A nanobody against RelE, round by round

The target is RelE, the toxin of an archaeal addiction module.

Target sequence: MSWSVELTERAFRDLGSLDPVVGRRVVAKLEEAAGNPSRFFARLVGSDEFRMRVGDYRVLAILAHEMKVIVVARIEHRSRVYARR

Starting nanobody: EVQLLESGGGLVQAGDSLRLSCAASGRIDEDYVLGWFRQAPGKEREFVAAIIAGTSIRYYADSVKGRFTISRDNAKNTVYLQMNSLKPEDTAIYYCAANWPYNGRGPDEPEAYDYWGQGTQVTVSS

The predicted pose of the binder on its target:
């Protein structure tokens, strides 16, 4: 059963700030996840939030199982502090 | 280039429902944001709802959440705004708009939208 996807104001602003190629990948993956959220989102330890990876970014959401809604809270770039490249 | 034409406005009573349509001419890519705004006399344009074209991804203003539903018919290149439980405060000219969503602006900012329709009047009497 397909879920619906809603963005918070923060998540929509995050999406709009992405490079177009990345933004399209996030949208496409959200549509795919709506068909089976548990295959794409993993619960963060100690949190009600779930995480889905899209390249160097992560999509953070609440999965409202009763209503079948993925509520996207924000889209964040993964930290690069540890990377030595 | 995209051109937008709204229809479906009219005079209704409080508590009634009304469905607005926005027909788009030209190509709307799957990642365009399609939105509805409204403007009451003497006020600034106010965001109502948005949908990312070709998807089920939506965003609603708090004032209409639970009462209004935005949807799209991909085959007809048309966006709908289903307005239920209408209130006199919903009286306004309703505008359809379209933009490129990866432009650094939020969906509630009129400046984020490149294309606008001419509007359709909705009047809700008490």
């Amino acid at each position: 059963m397909s879920w619906s996807v809603e963005l918070t104001e923060r998540a929509f602003r995050d999406l709009g700030s992405l490079d177009p190629v990345v933004g399209r990948r996030v949208v496409a993956k959200l549509e795919e996840a709506a068909g089976n959220p548990s295959r794409f989102f993993a619960r963060l330890v100690g949190s009600d939030e779930f995480r889905m990876r899209v390249g160097d970014y992560r999509v953070l959401a609440i999965l409202a199982h009763e209503m079948k809604v993925i509520v996207v809270a924000r889209i964040e770039h993964r930290s690069r502090v540890y990377a030595r490249r | 280039e995209v051109q937008l034409l709204e229809s479906g406005g009219g005079l209704v009573q409080a508590g009634d429902s009304l469905r607005l349509s926005c027909a788009a001419s030209g190509r709307i890519d799957e990642d365009y944001v399609l939105g509805w705004f409204r403007q009451a006399p003497g006020k600034e344009r106010e965001f109502v709802a948005a949908i990312i074209a070709g998807t089920s991804i939506r965003y609603y203003a708090d004032s209409v959440k639970g009462r209004f539903t935005i949807s799209r018919d991909n085959a007809k290149n048309t966006v709908y705004l289903q307005m239920n439980s209408l209130k006199p405060e919903d009286t306004a000219i309703y505008y359809c708009a379209a933009n490129w969503p990866y432009n650094g602006r939020g969906p509630d900012e009129p400046e984020a939208y490149d294309y606008w329709g001419q509007g359709t009047q909705v009047t809700v009497s008490s």

The site combines a target strand, Val5 to Leu7, with helical surfaces running from Glu9 to Glu31. The binder meets it mainly through its CDR2 and CDR3 loops. Numbering is sequential along each chain and follows no antibody scheme.

All structures and binding effects here are computed predictions, not measurements. Each round makes replacements in the binder's parent sequence, the best design so far, and is judged against it.

Q: Does V33Y, in CDR1, favour binding or disfavour it?

A: The prediction disfavours it. Binder Val33 rests against target Phe12, whereas with tyrosine the complex cannot be modelled with confidence. The larger ring may not fit, but no reliable contacts confirm this. Valine stays.

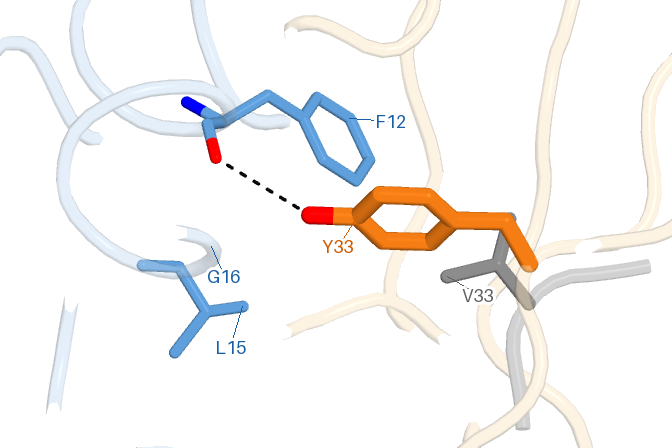
V33Y near target Phe12, Leu15 and Gly16, with the old side chain gray, the new one orange and target residues blue. Dashes in these pictures mark polar contacts in a single prediction; the description keeps to bonds found in a majority of the models.

Q: Would D108G, in CDR3, help or hurt the interaction with the target?

A: Help, as predicted. Binder Asp108 forms a salt bridge with target Arg13 but lies near the like-charged Glu9. Glycine makes no lasting contact, and binder Asp31 stops packing against target Arg24. Relief from repulsion plausibly outweighs these losses. D108G enters the parent sequence.

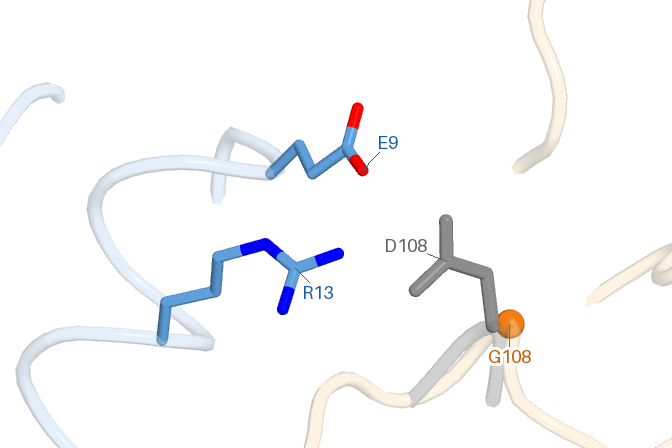
D108G with target Glu9 and Arg13.

Q: Evaluate P101L with Y102V, both in CDR3: better binder, worse binder, or equivalent?

A: About equivalent, by prediction. Binder Pro101 only grazes target Gly16, while leucine reaches Leu15. Binder Tyr102 lies against target Leu15, Pro20 and Gly23 and hydrogen-bonds to the Arg24 backbone; valine retains only Pro20. Binder Ile52 also picks up target Val27. Gains and losses may cancel, and neither replacement is kept.

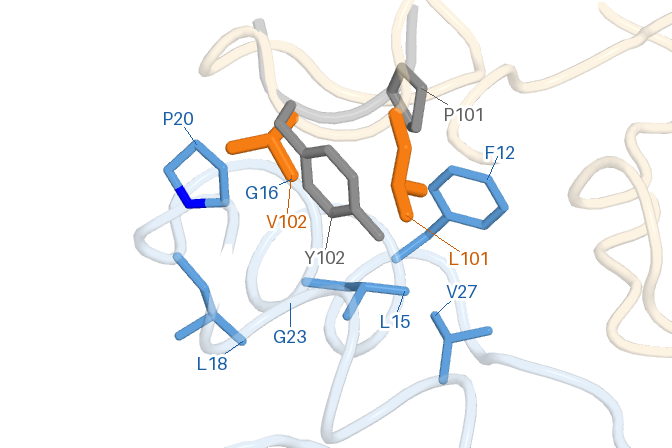
P101L and Y102V with target residues including Leu15, Gly16, Pro20 and Gly23.

Q: Does R58E, in CDR2, weaken the interaction with the target?

A: Yes, the computed interaction weakens. Either residue pairs its backbone with target Val5 and Leu7, but binder Glu109 loses its salt bridge to target Arg13. The reversed charge may be unwelcome, though the local contacts do not show why. Arginine stays.

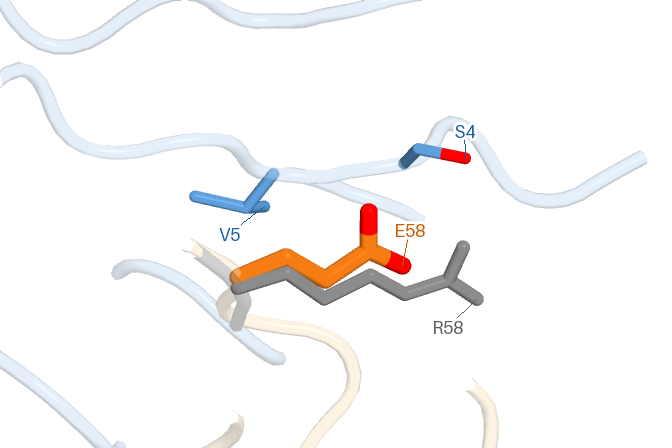
R58E with target Ser4 and Val5.

Q: Do R58K and P101L together favour binding or disfavour it?

A: They strongly favour predicted binding. Binder Lys58 preserves the positive charge and the backbone bonds to target Val5 and Leu7. Leu101 trades proline's glancing touch on target Gly16 for packing against Phe12 and Leu15. That hydrophobic contact is a plausible cause, although this round cannot separate the replacements. Both join the parent sequence.

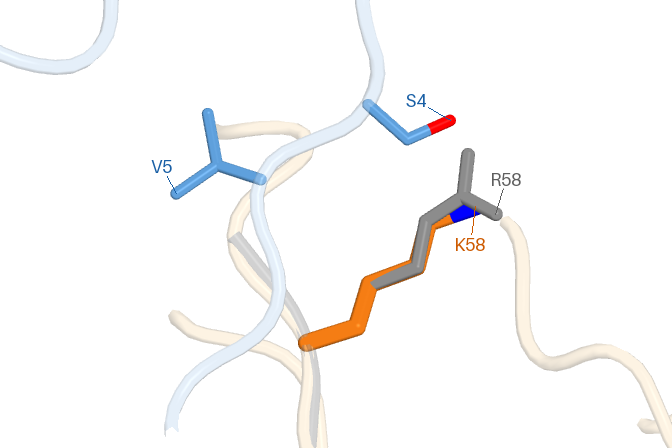
R58K with target Ser4 and Val5.

Q: Would T55K, in CDR2, help or hurt?

A: It is expected to hurt. Binder Thr55 sits against target Glu31. Lysine keeps that contact, adds a salt bridge to it and reaches Val27, while binder Trp100 gains target Pro20. These additions leave the decline unexplained, a reminder that more contacts need not mean a better design. Threonine stays.

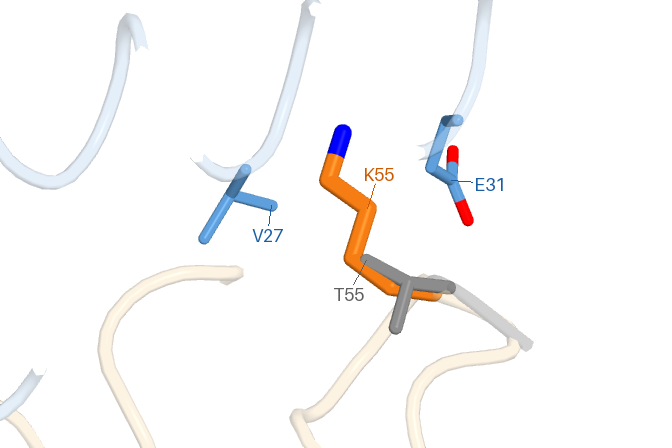
T55K with target Val27 and Glu31.

Q: Evaluate P107K, in CDR3: better, worse, or equivalent?

A: Equivalent in the model. Lysine leans on target Phe12 as proline does, presumably through the hydrocarbon part of its side chain. Binder Ala50 and Ile52 also reach Phe12, without evident benefit. The parent sequence is unchanged.

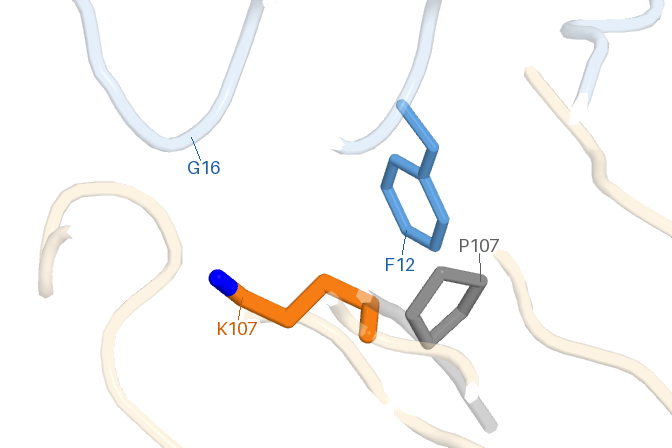
P107K with target Phe12 and Gly16.

Q: Do T55V and L101Y together weaken the interaction?

A: Yes, the predicted interaction is much weaker. Binder Val55 loses threonine's contact with target Glu31, and neighbouring Ser56 loses its backbone bond to that residue. Tyr101 keeps leucine's partners, target Phe12 and Leu15, packs against Gly16 and hydrogen-bonds to the backbones of Phe12 and Gly16. Nearby, binder Trp100 gains target Pro20, and binder Tyr102 exchanges packing on Arg24 for Gly16. A loosened CDR2 or a crowded CDR3 could be responsible. Both replacements are dropped.

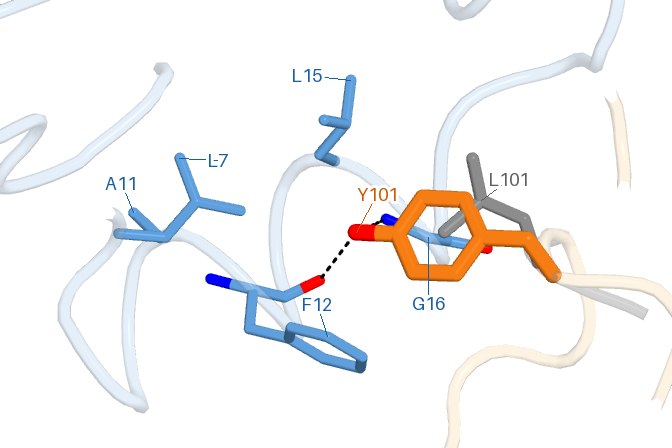
L101Y with target residues including Phe12, Leu15 and Gly16.

Q: Does N99R, in CDR3, favour binding or disfavour it?

A: The calculation favours it. Binder Asn99 has no stable partner on the target, while arginine reaches Phe12. Binder Leu101 gives up Phe12, and Tyr102 shifts its packing from target Arg24 to Gly16. A long, positively charged side chain can lie favourably against an aromatic ring, which may explain the gain. N99R is carried forward.

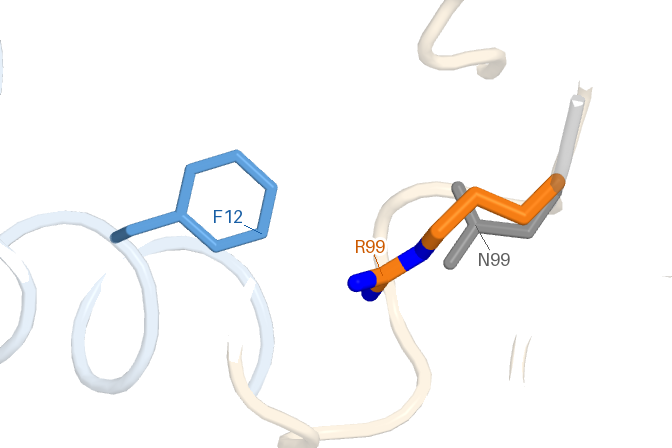
N99R with target Phe12.

Q: Would N103Q, in CDR3, help or hurt?

A: Neither, really, in the prediction. Both residues bond to target Gly16 backbone to backbone, so the extra side-chain length probably matters little. Binder Tyr102 slips off target Leu15 at no clear cost. Asparagine stays.

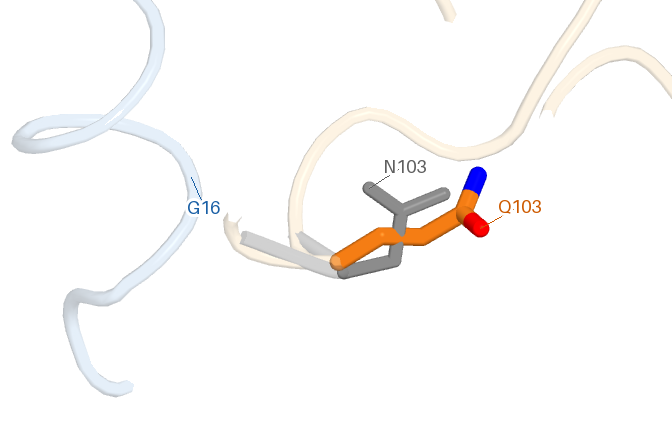
N103Q with target Gly16.

Q: Evaluate T55S with R99H: better, worse, or equivalent?

A: A worse binder, as modelled. Binder Ser55 still touches target Glu31, but His99 lacks arginine's contact with Phe12. Binder Tyr59 and Leu101 move onto Phe12, while Tyr102 and Asn103 lose their hold on target Gly16. The shorter reach of histidine is a reasonable suspect, though serine may contribute. Neither is kept.

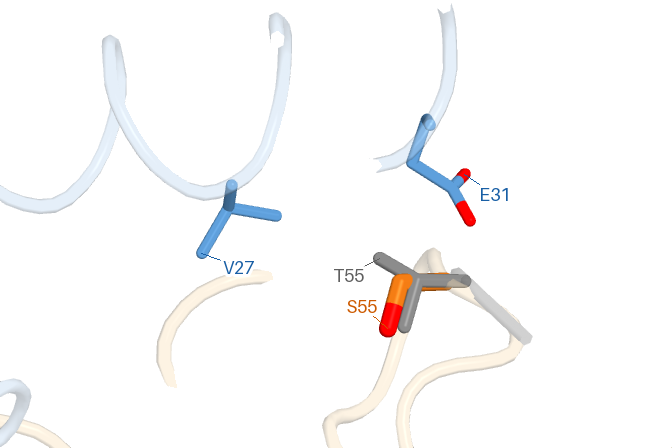
T55S with target Val27 and Glu31.

Q: Does S56P, in CDR2, weaken the interaction?

A: No, the computed interaction is essentially unaffected. Binder Ser56 makes a backbone hydrogen bond to target Glu31; proline, which has no backbone NH, packs against it instead. Binder Glu30 also comes near that like-charged target residue. The exchange seems tolerated, but serine stays.

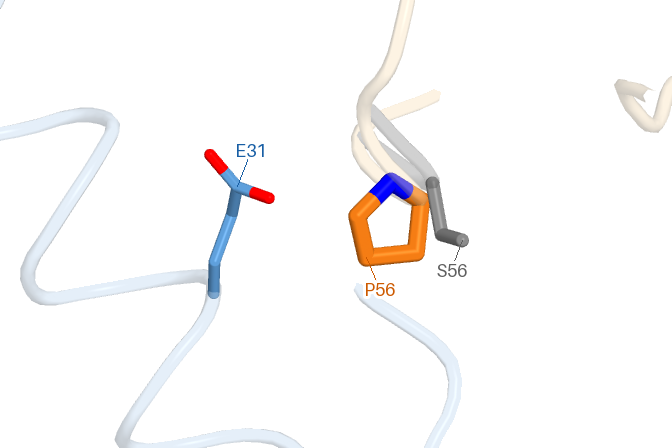
S56P with target Glu31.

Q: Does K58R favour binding or disfavour it?

A: Neither, the prediction suggests. Restoring arginine leaves the backbone bonds to target Val5 and Leu7 intact. Since lysine and arginine look interchangeable here, the earlier gain from R58K with P101L probably comes mostly from the leucine. Lysine remains.

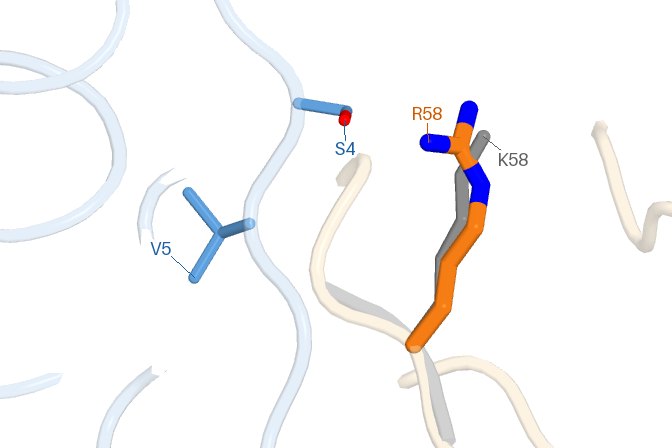
K58R with target Ser4 and Val5.

Q: Would Y102V on its own help or hurt?

A: It hurts predicted binding greatly. Binder Tyr102 covers target Leu15, Gly16, Pro20 and Gly23 and hydrogen-bonds to the Arg24 backbone. Valine, short and without a hydroxyl, touches only Pro20. This supports the inference that Y102V masked a benefit of P101L when the two came together. Tyrosine stays.

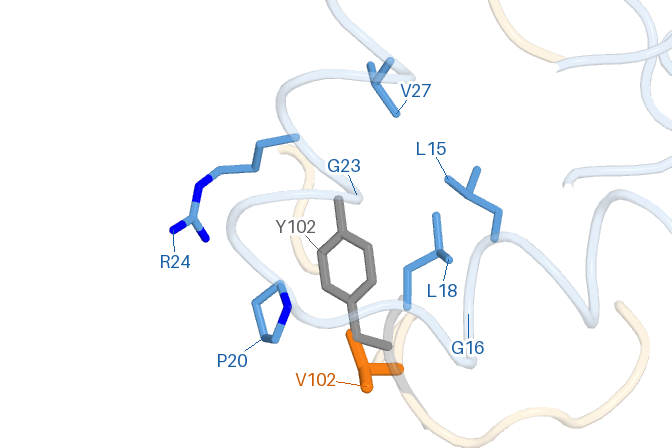
Y102V with target residues including Leu15, Gly16, Pro20, Gly23 and Arg24.

Q: Evaluate P107I: better, worse, or equivalent?

A: Worse, by prediction. Binder Pro107 now touches target Glu9 and Phe12, and isoleucine keeps only Phe12. Binder Asn103 loses its backbone bond to target Gly16, although binder Asp31, Tyr59 and Leu101 gain packing. Because lysine was tolerated in an earlier parent sequence, isoleucine's branched shape is a likelier problem than the loss of proline itself. Proline stays.

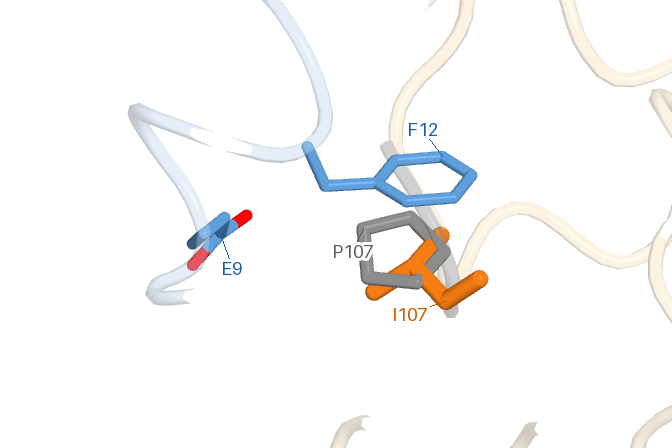
P107I with target Glu9 and Phe12.

Q: Does S56R weaken the interaction?

A: No, the modelled interaction holds about level. Binder Arg56 keeps serine's backbone bond to target Glu31 and adds hydrogen bonds to Ser2 and the Val5 backbone. Why these bring no gain is unclear from the contacts. The parent sequence keeps serine.

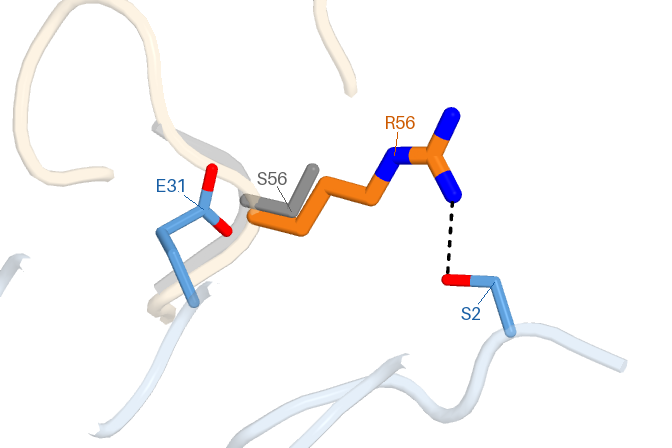
S56R with target Ser2 and Glu31.

Q: Does G106A, in CDR3, favour binding or disfavour it?

A: Neither, as computed. Binder Gly106 merely brushes target Phe12 and Arg13, and alanine is similarly distant from Glu9 and Arg13. Binder Glu109 loses its salt bridge to Arg13 without clear penalty, so that bridge may be dispensable. Glycine stays.

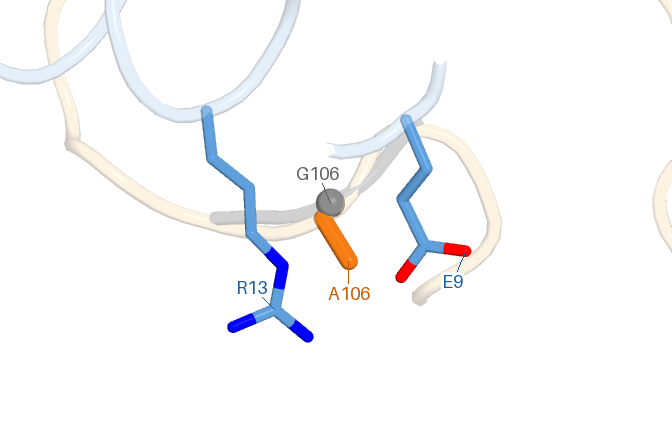
G106A with target Glu9 and Arg13.

The best design overall carries R58K, N99R, P101L and D108G. It is predicted to bind far better than the starting nanobody, with a confidently modelled interface.

Final sequence: EVQLLESGGGLVQAGDSLRLSCAASGRIDEDYVLGWFRQAPGKEREFVAAIIAGTSIKYYADSVKGRFTISRDNAKNTVYLQMNSLKPEDTAIYYCAARWLYNGRGPGEPEAYDYWGQGTQVTVSS

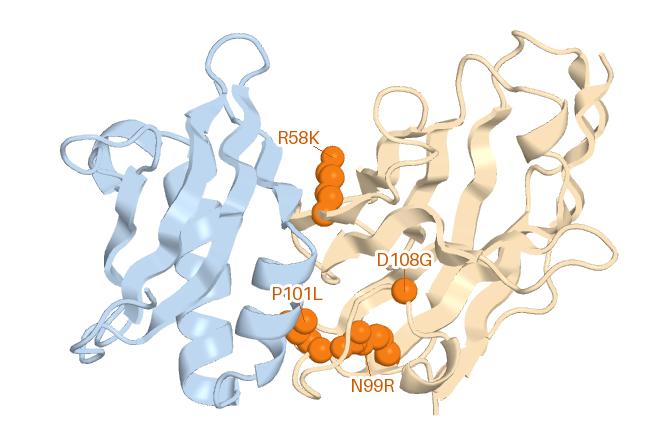
The whole final complex, with the target pale blue, the binder pale orange and side chains that differ from the start as orange spheres.

The predictions favour a binder that grips both strand and helices. In CDR2, binder position 58 pairs its backbone with target Val5 and Leu7 and accepts lysine or arginine, while Ile57 lies in the hydrophobic patch of target Val5, Leu7, Val27 and Leu30. Beside target Glu31, threonine remains the preferred residue at binder position 55, while position 56 tolerates serine, proline or arginine.

On the helices, the predictions favour compact Val33, long Arg99 and Pro107 from the binder around target Phe12, and hydrophobic Leu101 against target Leu15. Binder Tyr102 supplies a broad ring and a hydrogen bond between target Leu15 and Arg24, and the backbones of binder Asn103 and Gly104 hold target Gly16. Near target Glu9, uncharged glycine is preferred to aspartate at binder position 108.

The predictions argue against tyrosine at binder position 33, lysine at 55, acidic residues at 58 or 108, isoleucine at 107 and, most strongly among single replacements, shrinking Tyr102 to valine. T55V with L101Y and T55S with R99H are disfavoured as pairs, with each member's share unresolved.